# Fitting a minibinder to a hibiscus Myb/SANT-like protein

A phenylalanine sits on a loop of the Myb/SANT-like domain-containing protein from Hibiscus trionum, offering its ring beside a helical surface of mixed greasy and charged side chains. Our 68-residue minibinder is modelled with its first two helices lying against this site.

Target sequence: MLATKLLTAEIRVNPHIESRVKLLKRQYNALSEMLNIGSGFGWNEEEKCLIAPKDVFDDWVRSRPTAAGLKNKSFLFFDDLVQIFEKERAT

Starting binder: SSRAERDRRAVDRARSMLRIVRRIVERARGMSEPERRQELSEVDSLADELERKAAAGDAERVRRLFLD

All structures and binding effects here are computed predictions, not measurements. Each variant makes one or more swaps in the parent, the best design so far, and replaces it only by ranking higher.

## Helix 2 and the loop before it

Binder V43, on helix 2, rests against target I17. Is binding preserved in the V43->A variant?

Prediction: No, it's reduced. The binder has no reliable placement, perhaps because alanine is too short to cover the greasy isoleucine.

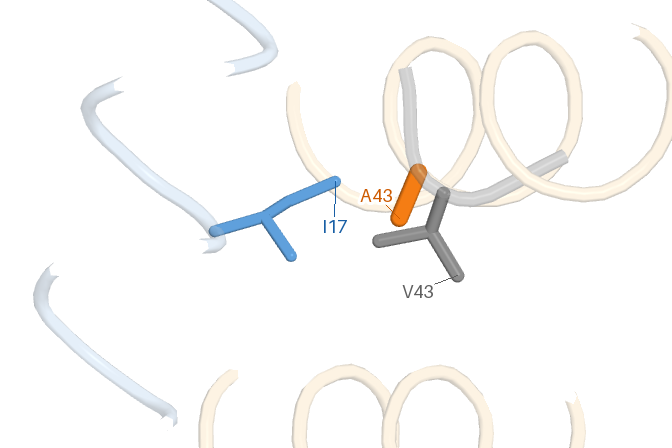
V43->A beside target I17, with the old side chain gray, the new one orange and the target's residues blue. The close-ups each come from a single predicted structure, whose polar contacts are dashed; the text goes by what most predictions agree on, which may be fewer bonds.

Binder G30 lies in a loop, with no lasting target contact. Would G30->S bind more weakly than the parent, or more strongly?

Prediction: More weakly, most likely. No clear pose emerges. Contacts don't explain this, though the loop may need a backbone shape that glycine adopts more easily.

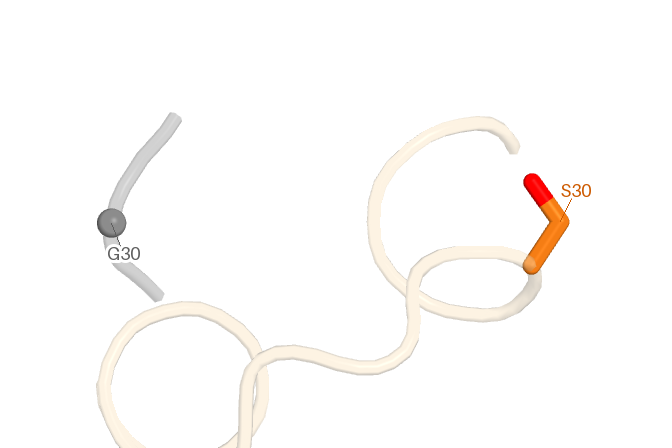
G30->S laid onto the parent's pose, with no target residue near enough to draw.

## Along helix 1

Binder V21 touches target I17, while binder R23 leans on F77, the target's loop phenylalanine. Is V21->A/R23->A tolerated without loss of affinity?

Prediction: No, affinity drops. The docking becomes uncertain. Both swaps remove packing surface, so either or both could be responsible.

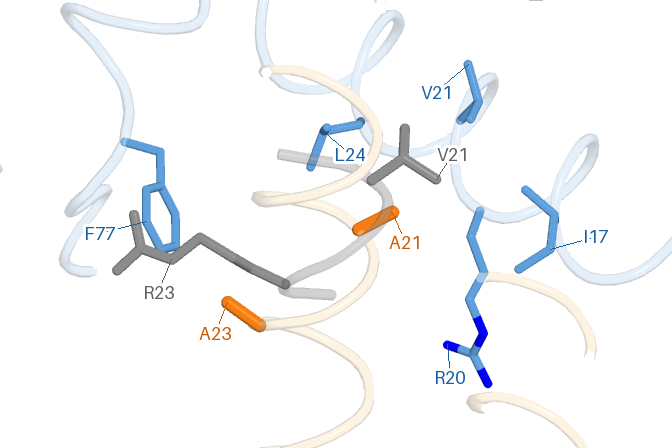
V21->A/R23->A with target I17, R20, V21, L24 and F77.

Binder R13 lies against target I84 and K87 and forms a salt bridge with target E88. Is R13->L a neutral change for binding?

Prediction: No, it's detrimental. The complex is poorly defined, plausibly because leucine has neither arginine's reach nor its polar tip.

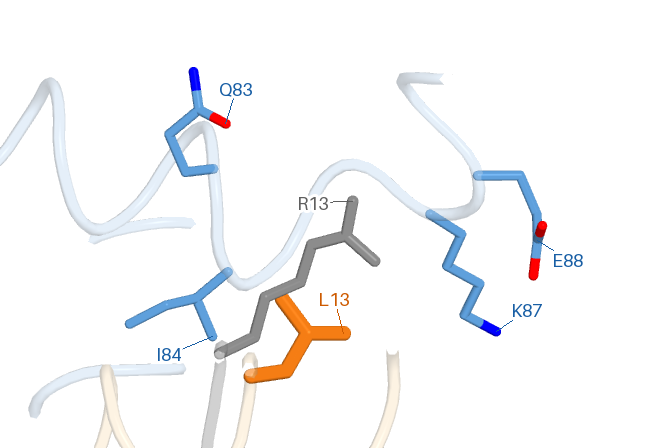
R13->L with target Q83, I84, K87 and E88.

Binder I20 nestles among target F77, D80 and L81. What does I20->V do to affinity?

Prediction: Raises it greatly. Valine keeps target F77 and D80 but leaves L81, and binder R13 lets go of target K87. A smaller side chain may seat the helix more comfortably, although the contacts alone don't explain the gain. The swap carries forward.

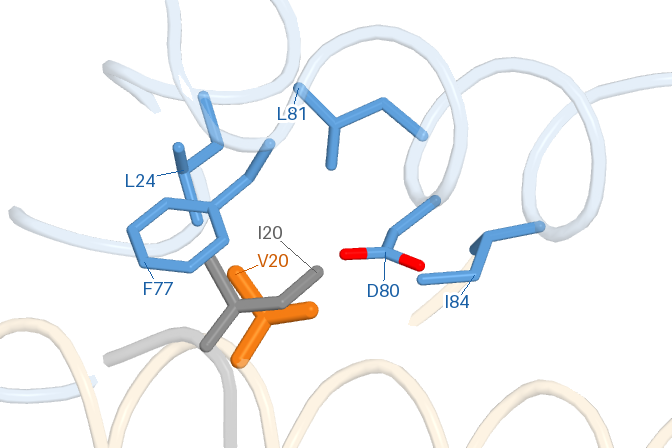
I20->V with target L24, F77, D80, L81 and I84.

In this parent, binder M17 fills a hydrophobic patch formed by target V21, L81, I84 and F85. Does binding survive M17->Y intact?

Prediction: No, it's sharply reduced. No convincing pose remains, suggesting that tyrosine's rigid ring and hydroxyl fit badly where a slimmer nonpolar chain sits well.

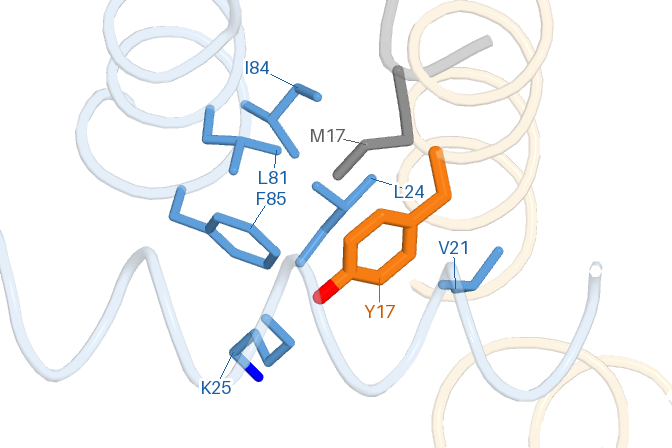
M17->Y with target V21, L24, K25, L81, I84 and F85.

## Across the two helices

On helix 2, binder E35 makes a salt bridge with target R12, and binder E42 grazes target N14, H16 and I17. Would E35->A/E42->F weaken binding or strengthen it?

Prediction: Weaken it considerably, most likely. The binder finds no dependable position. Losing the charge pair could matter, but this variant cannot separate the swaps.

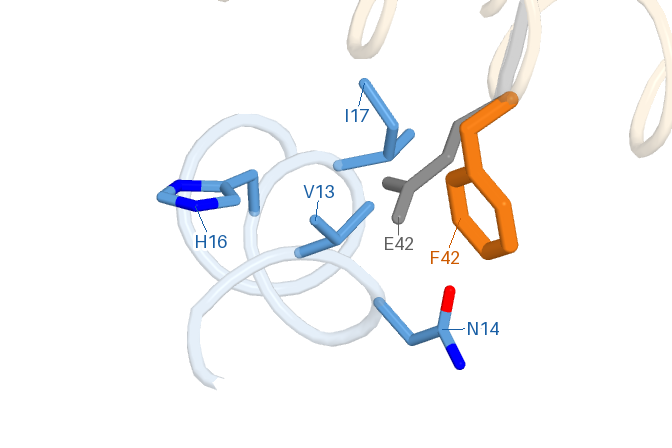
E42->F laid onto the parent's pose, near target V13, N14, H16 and I17.

Binder S16, on helix 1, touches target I84, and binder L46, on helix 2, meets target I17. Can the binder take S16->L/L46->A without losing affinity?

Prediction: Yes, and affinity even improves. The pose shifts: binder L16 spans target D80 and I84, binder A46 only brushes target I17, and binder E42 gains a hydrogen bond to target H16. Added packing on one helix and extra room on the other may both contribute. Both swaps join the parent.

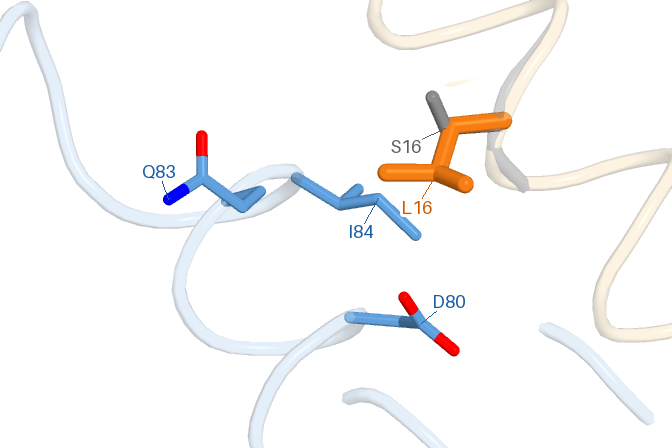
S16->L with target D80, Q83 and I84, the old binder laid onto the new pose.

## Helix 1 and the target's C-terminal end

Binder I24 sits against target L24 and F77. As far as binding goes, is I24->L neutral?

Prediction: Yes, about neutral. Leucine keeps the same partners, while a shift in pose brings binder E49 and K53 to target E10, the lysine through a salt bridge. Either greasy isomer seems to serve, and the parent keeps isoleucine.

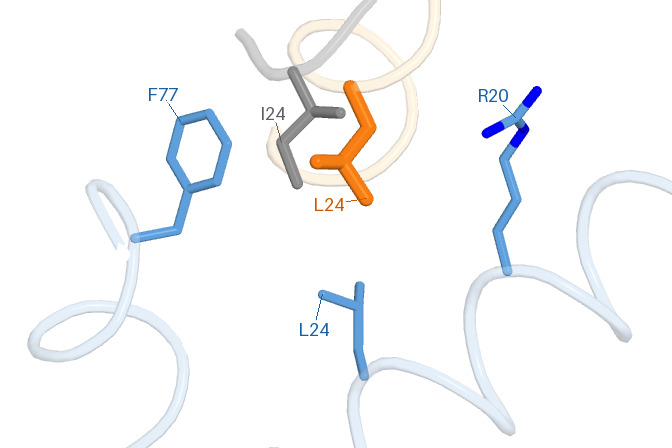
I24->L with target R20, L24 and F77.

Binder R9 pairs its charge with target E88. What happens to affinity with R9->G?

Prediction: It stays about the same. Glycine makes no steady contact, but the binder shifts, its R13 meeting target K87 and E88 and its K53 pairing with target E10. These may offset the missing bridge. The parent is unchanged.

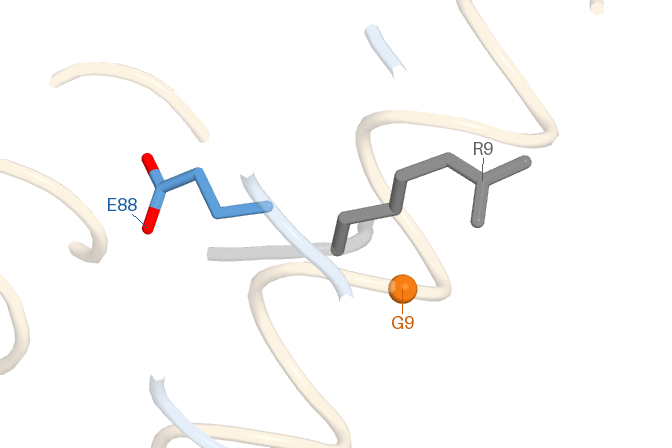
R9->G beside target E88.

Binder M17 now contacts target V21, I84 and F85. Is binding preserved with M17->L?

Prediction: Preserved and improved. Leucine holds target V21 and I84, though not F85. Binder R13 gains hydrogen bonds to the backbone of target Q83 and E86, and binder E42 settles against target H16. A compact aliphatic side chain probably suits this patch and lets its neighbors seat better. This variant becomes the parent.

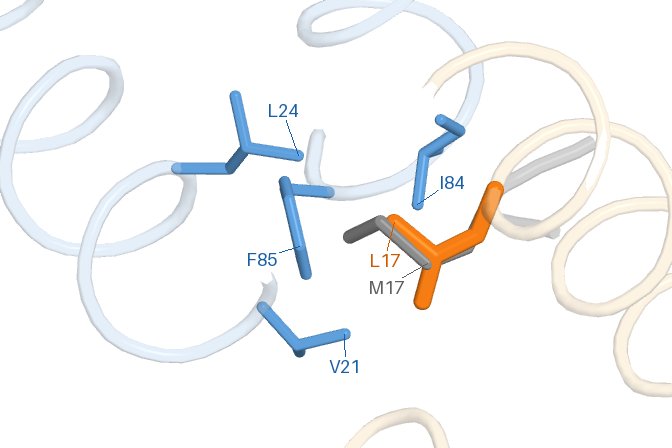
M17->L with target V21, L24, I84 and F85.

Binder L16 covers target D80, Q83 and I84. Would L16->A be a weaker binder than the parent, or a stronger one?

Prediction: Much weaker, most likely. Alanine reaches only target I84. The binder also loses its links from R9 to target E88, R13 to the target Q83 backbone, and V25 to target R20. Leucine's bulk appears to steady the whole helix.

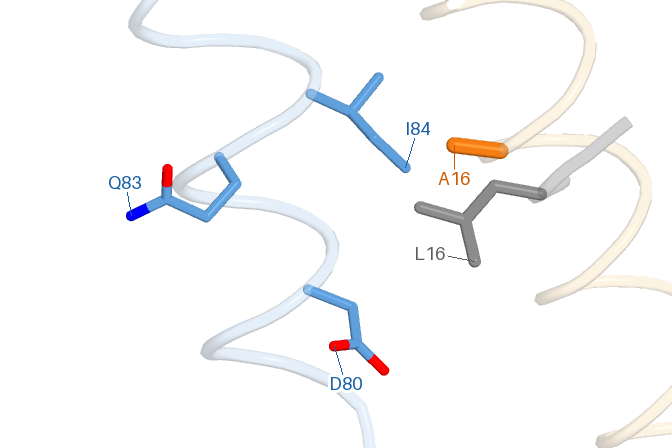
L16->A with target D80, Q83 and I84.

Binder R13 lies across target I84 and hydrogen-bonds to the backbone of target Q83 and E86. Is R13->H tolerated at no cost in affinity?

Prediction: No, much affinity is lost. Histidine touches target I84 and K87 and hydrogen-bonds to E88, but the backbone bonds disappear. So do binder R9's salt bridge and binder E42's hydrogen bond. Histidine probably cannot match arginine's long reach and array of donors.

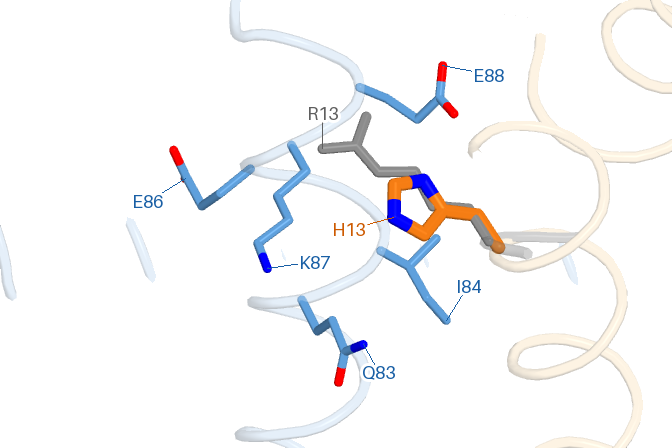
R13->H with target Q83, I84, E86, K87 and E88.

## Helices 2 and 3 near the target's N-terminal stretch

Binder L65, on helix 3, has no regular partner on the target. Is L65->A neutral for binding?

Prediction: Yes, essentially neutral. Binder A65 and K53 both pick up contact with target I11, apparently too peripheral to matter. The swap is not kept.

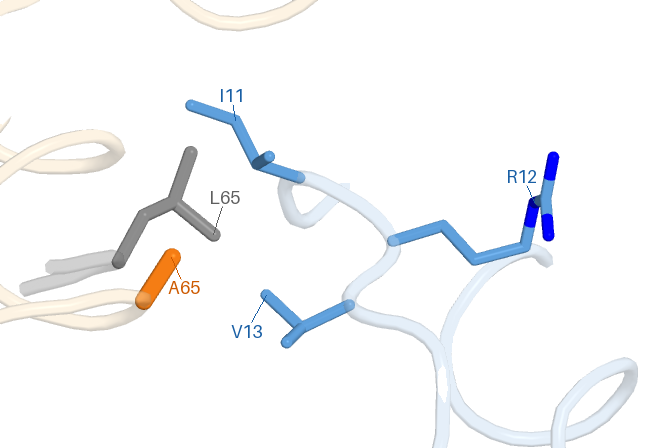
L65->A with target I11, R12 and V13.

Binder E42 fits against target N14, H16 and I17, with a hydrogen bond to the histidine. What does E42->F alone do to affinity?

Prediction: Leaves it roughly where it is. The ring covers the same residues, and binder E39 takes over hydrogen bonding to target H16. This hints that E35->A drives the earlier double swap's loss, although that parent is different. Glutamate stays.

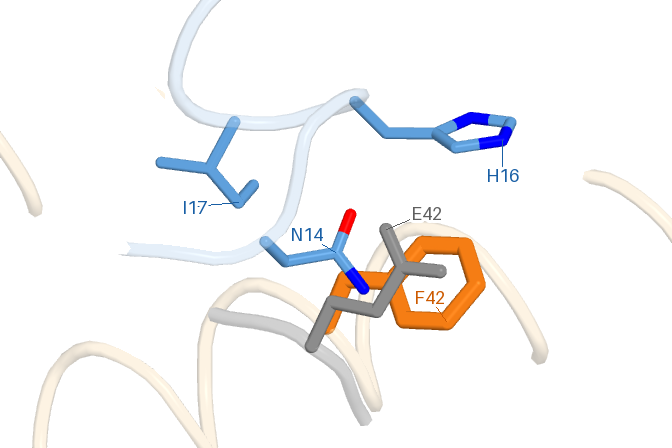
E42->F with target N14, H16 and I17.

Binder E39 touches target H16 and forms a salt bridge with target R20. Does binding hold up in the E39->L variant?

Prediction: No, it's greatly reduced. Leucine still meets target H16, but the bridge is gone, as is binder E42's packing against that histidine. A negative charge opposite the target's arginine looks important.

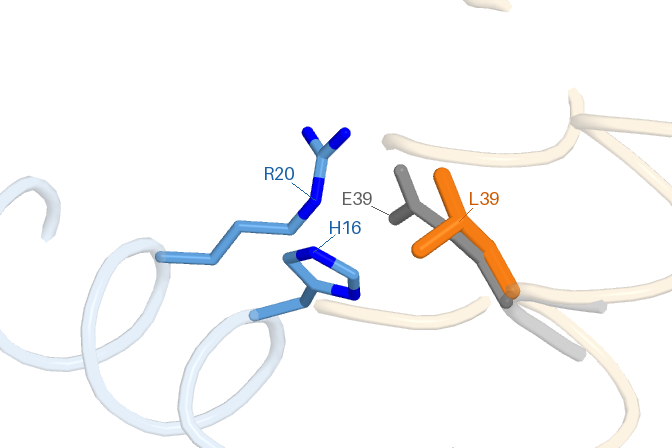
E39->L with target H16 and R20.

## The hydrophobic patch and its borders

Binder L17 rests on target V21 and I84. Would L17->E bind more loosely than the parent, or more tightly?

Prediction: Far more loosely, most likely. No trustworthy pose is found. Burying a carboxylate among nonpolar side chains probably strips its water without offering anything in return.

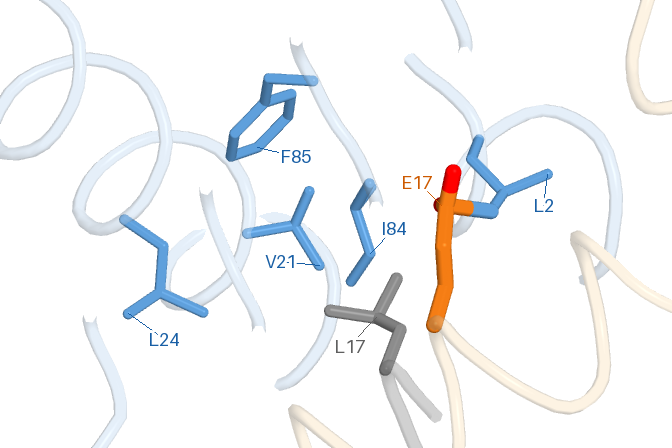
L17->E with target L2, V21, L24, I84 and F85.

Binder E39 engages target H16 and R20, while binder L67, on helix 3, skims target K25, I84 and F85. Is E39->Y/L67->D tolerated without loss of affinity?

Prediction: No, affinity falls steeply. Tyrosine packs with and hydrogen-bonds to target H16 but makes no salt bridge, and aspartate finds no stable partner. The pose shifts, breaking binder R9's bridge and binder R13's bonds to the target backbone. The missing charge at binder position 39 is a plausible cause, though either swap may contribute.

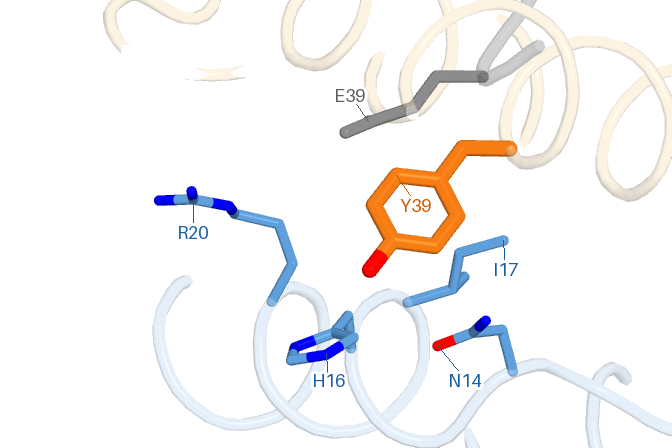
E39->Y with target N14, H16, I17 and R20.

Binder R13 stretches over target I84 to the backbone of target Q83 and E86. Is R13->A a neutral change?

Prediction: No, it's detrimental. Alanine retains contact with target I84, but the backbone bonds go, along with binder R9's bridge to target E88. Again, arginine's polar tip seems to matter. The contacts don't show why histidine costs more.

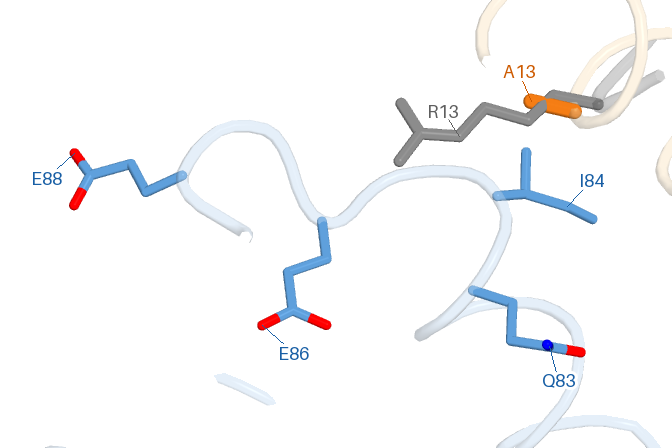
R13->A with target Q83, I84, E86 and E88.

## The whole interface

The best design carries S16->L/M17->L/I20->V/L46->A. It ranks far above the start, and its interface is predicted with confidence.

Final binder: SSRAERDRRAVDRARLLLRVVRRIVERARGMSEPERRQELSEVDSAADELERKAAAGDAERVRRLFLD

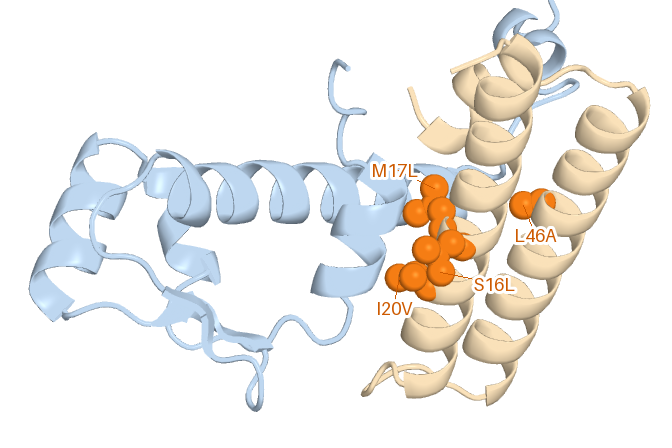
The final complex, with the target pale blue, the binder pale orange and side chains that differ from the start as orange spheres.

On binder helix 1, the predictions favor carefully sized aliphatic side chains: leucine at 16 over target D80, Q83 and I84, leucine at 17 against target V21 and I84, and valine at 20 beside target F77. Binder position 24 accepts isoleucine or leucine. At 13, arginine reaches the target backbone and outranks leucine, histidine and alanine.

On binder helix 2, they favor glutamate at 39 opposite target R20, and valine at 43 against target I17. Alanine at 46 comes only as part of a pair, so its own value is unknown. Binder positions 9, 42 and 65 each tolerate the single swap tried.

The predictions argue against tyrosine or glutamate at binder position 17, alanine at 16 or 43, serine for the loop glycine at 30, and removing the charge at 39. They also disfavor trimming binder V21 and R23 together, and suggest caution about giving up binder E35.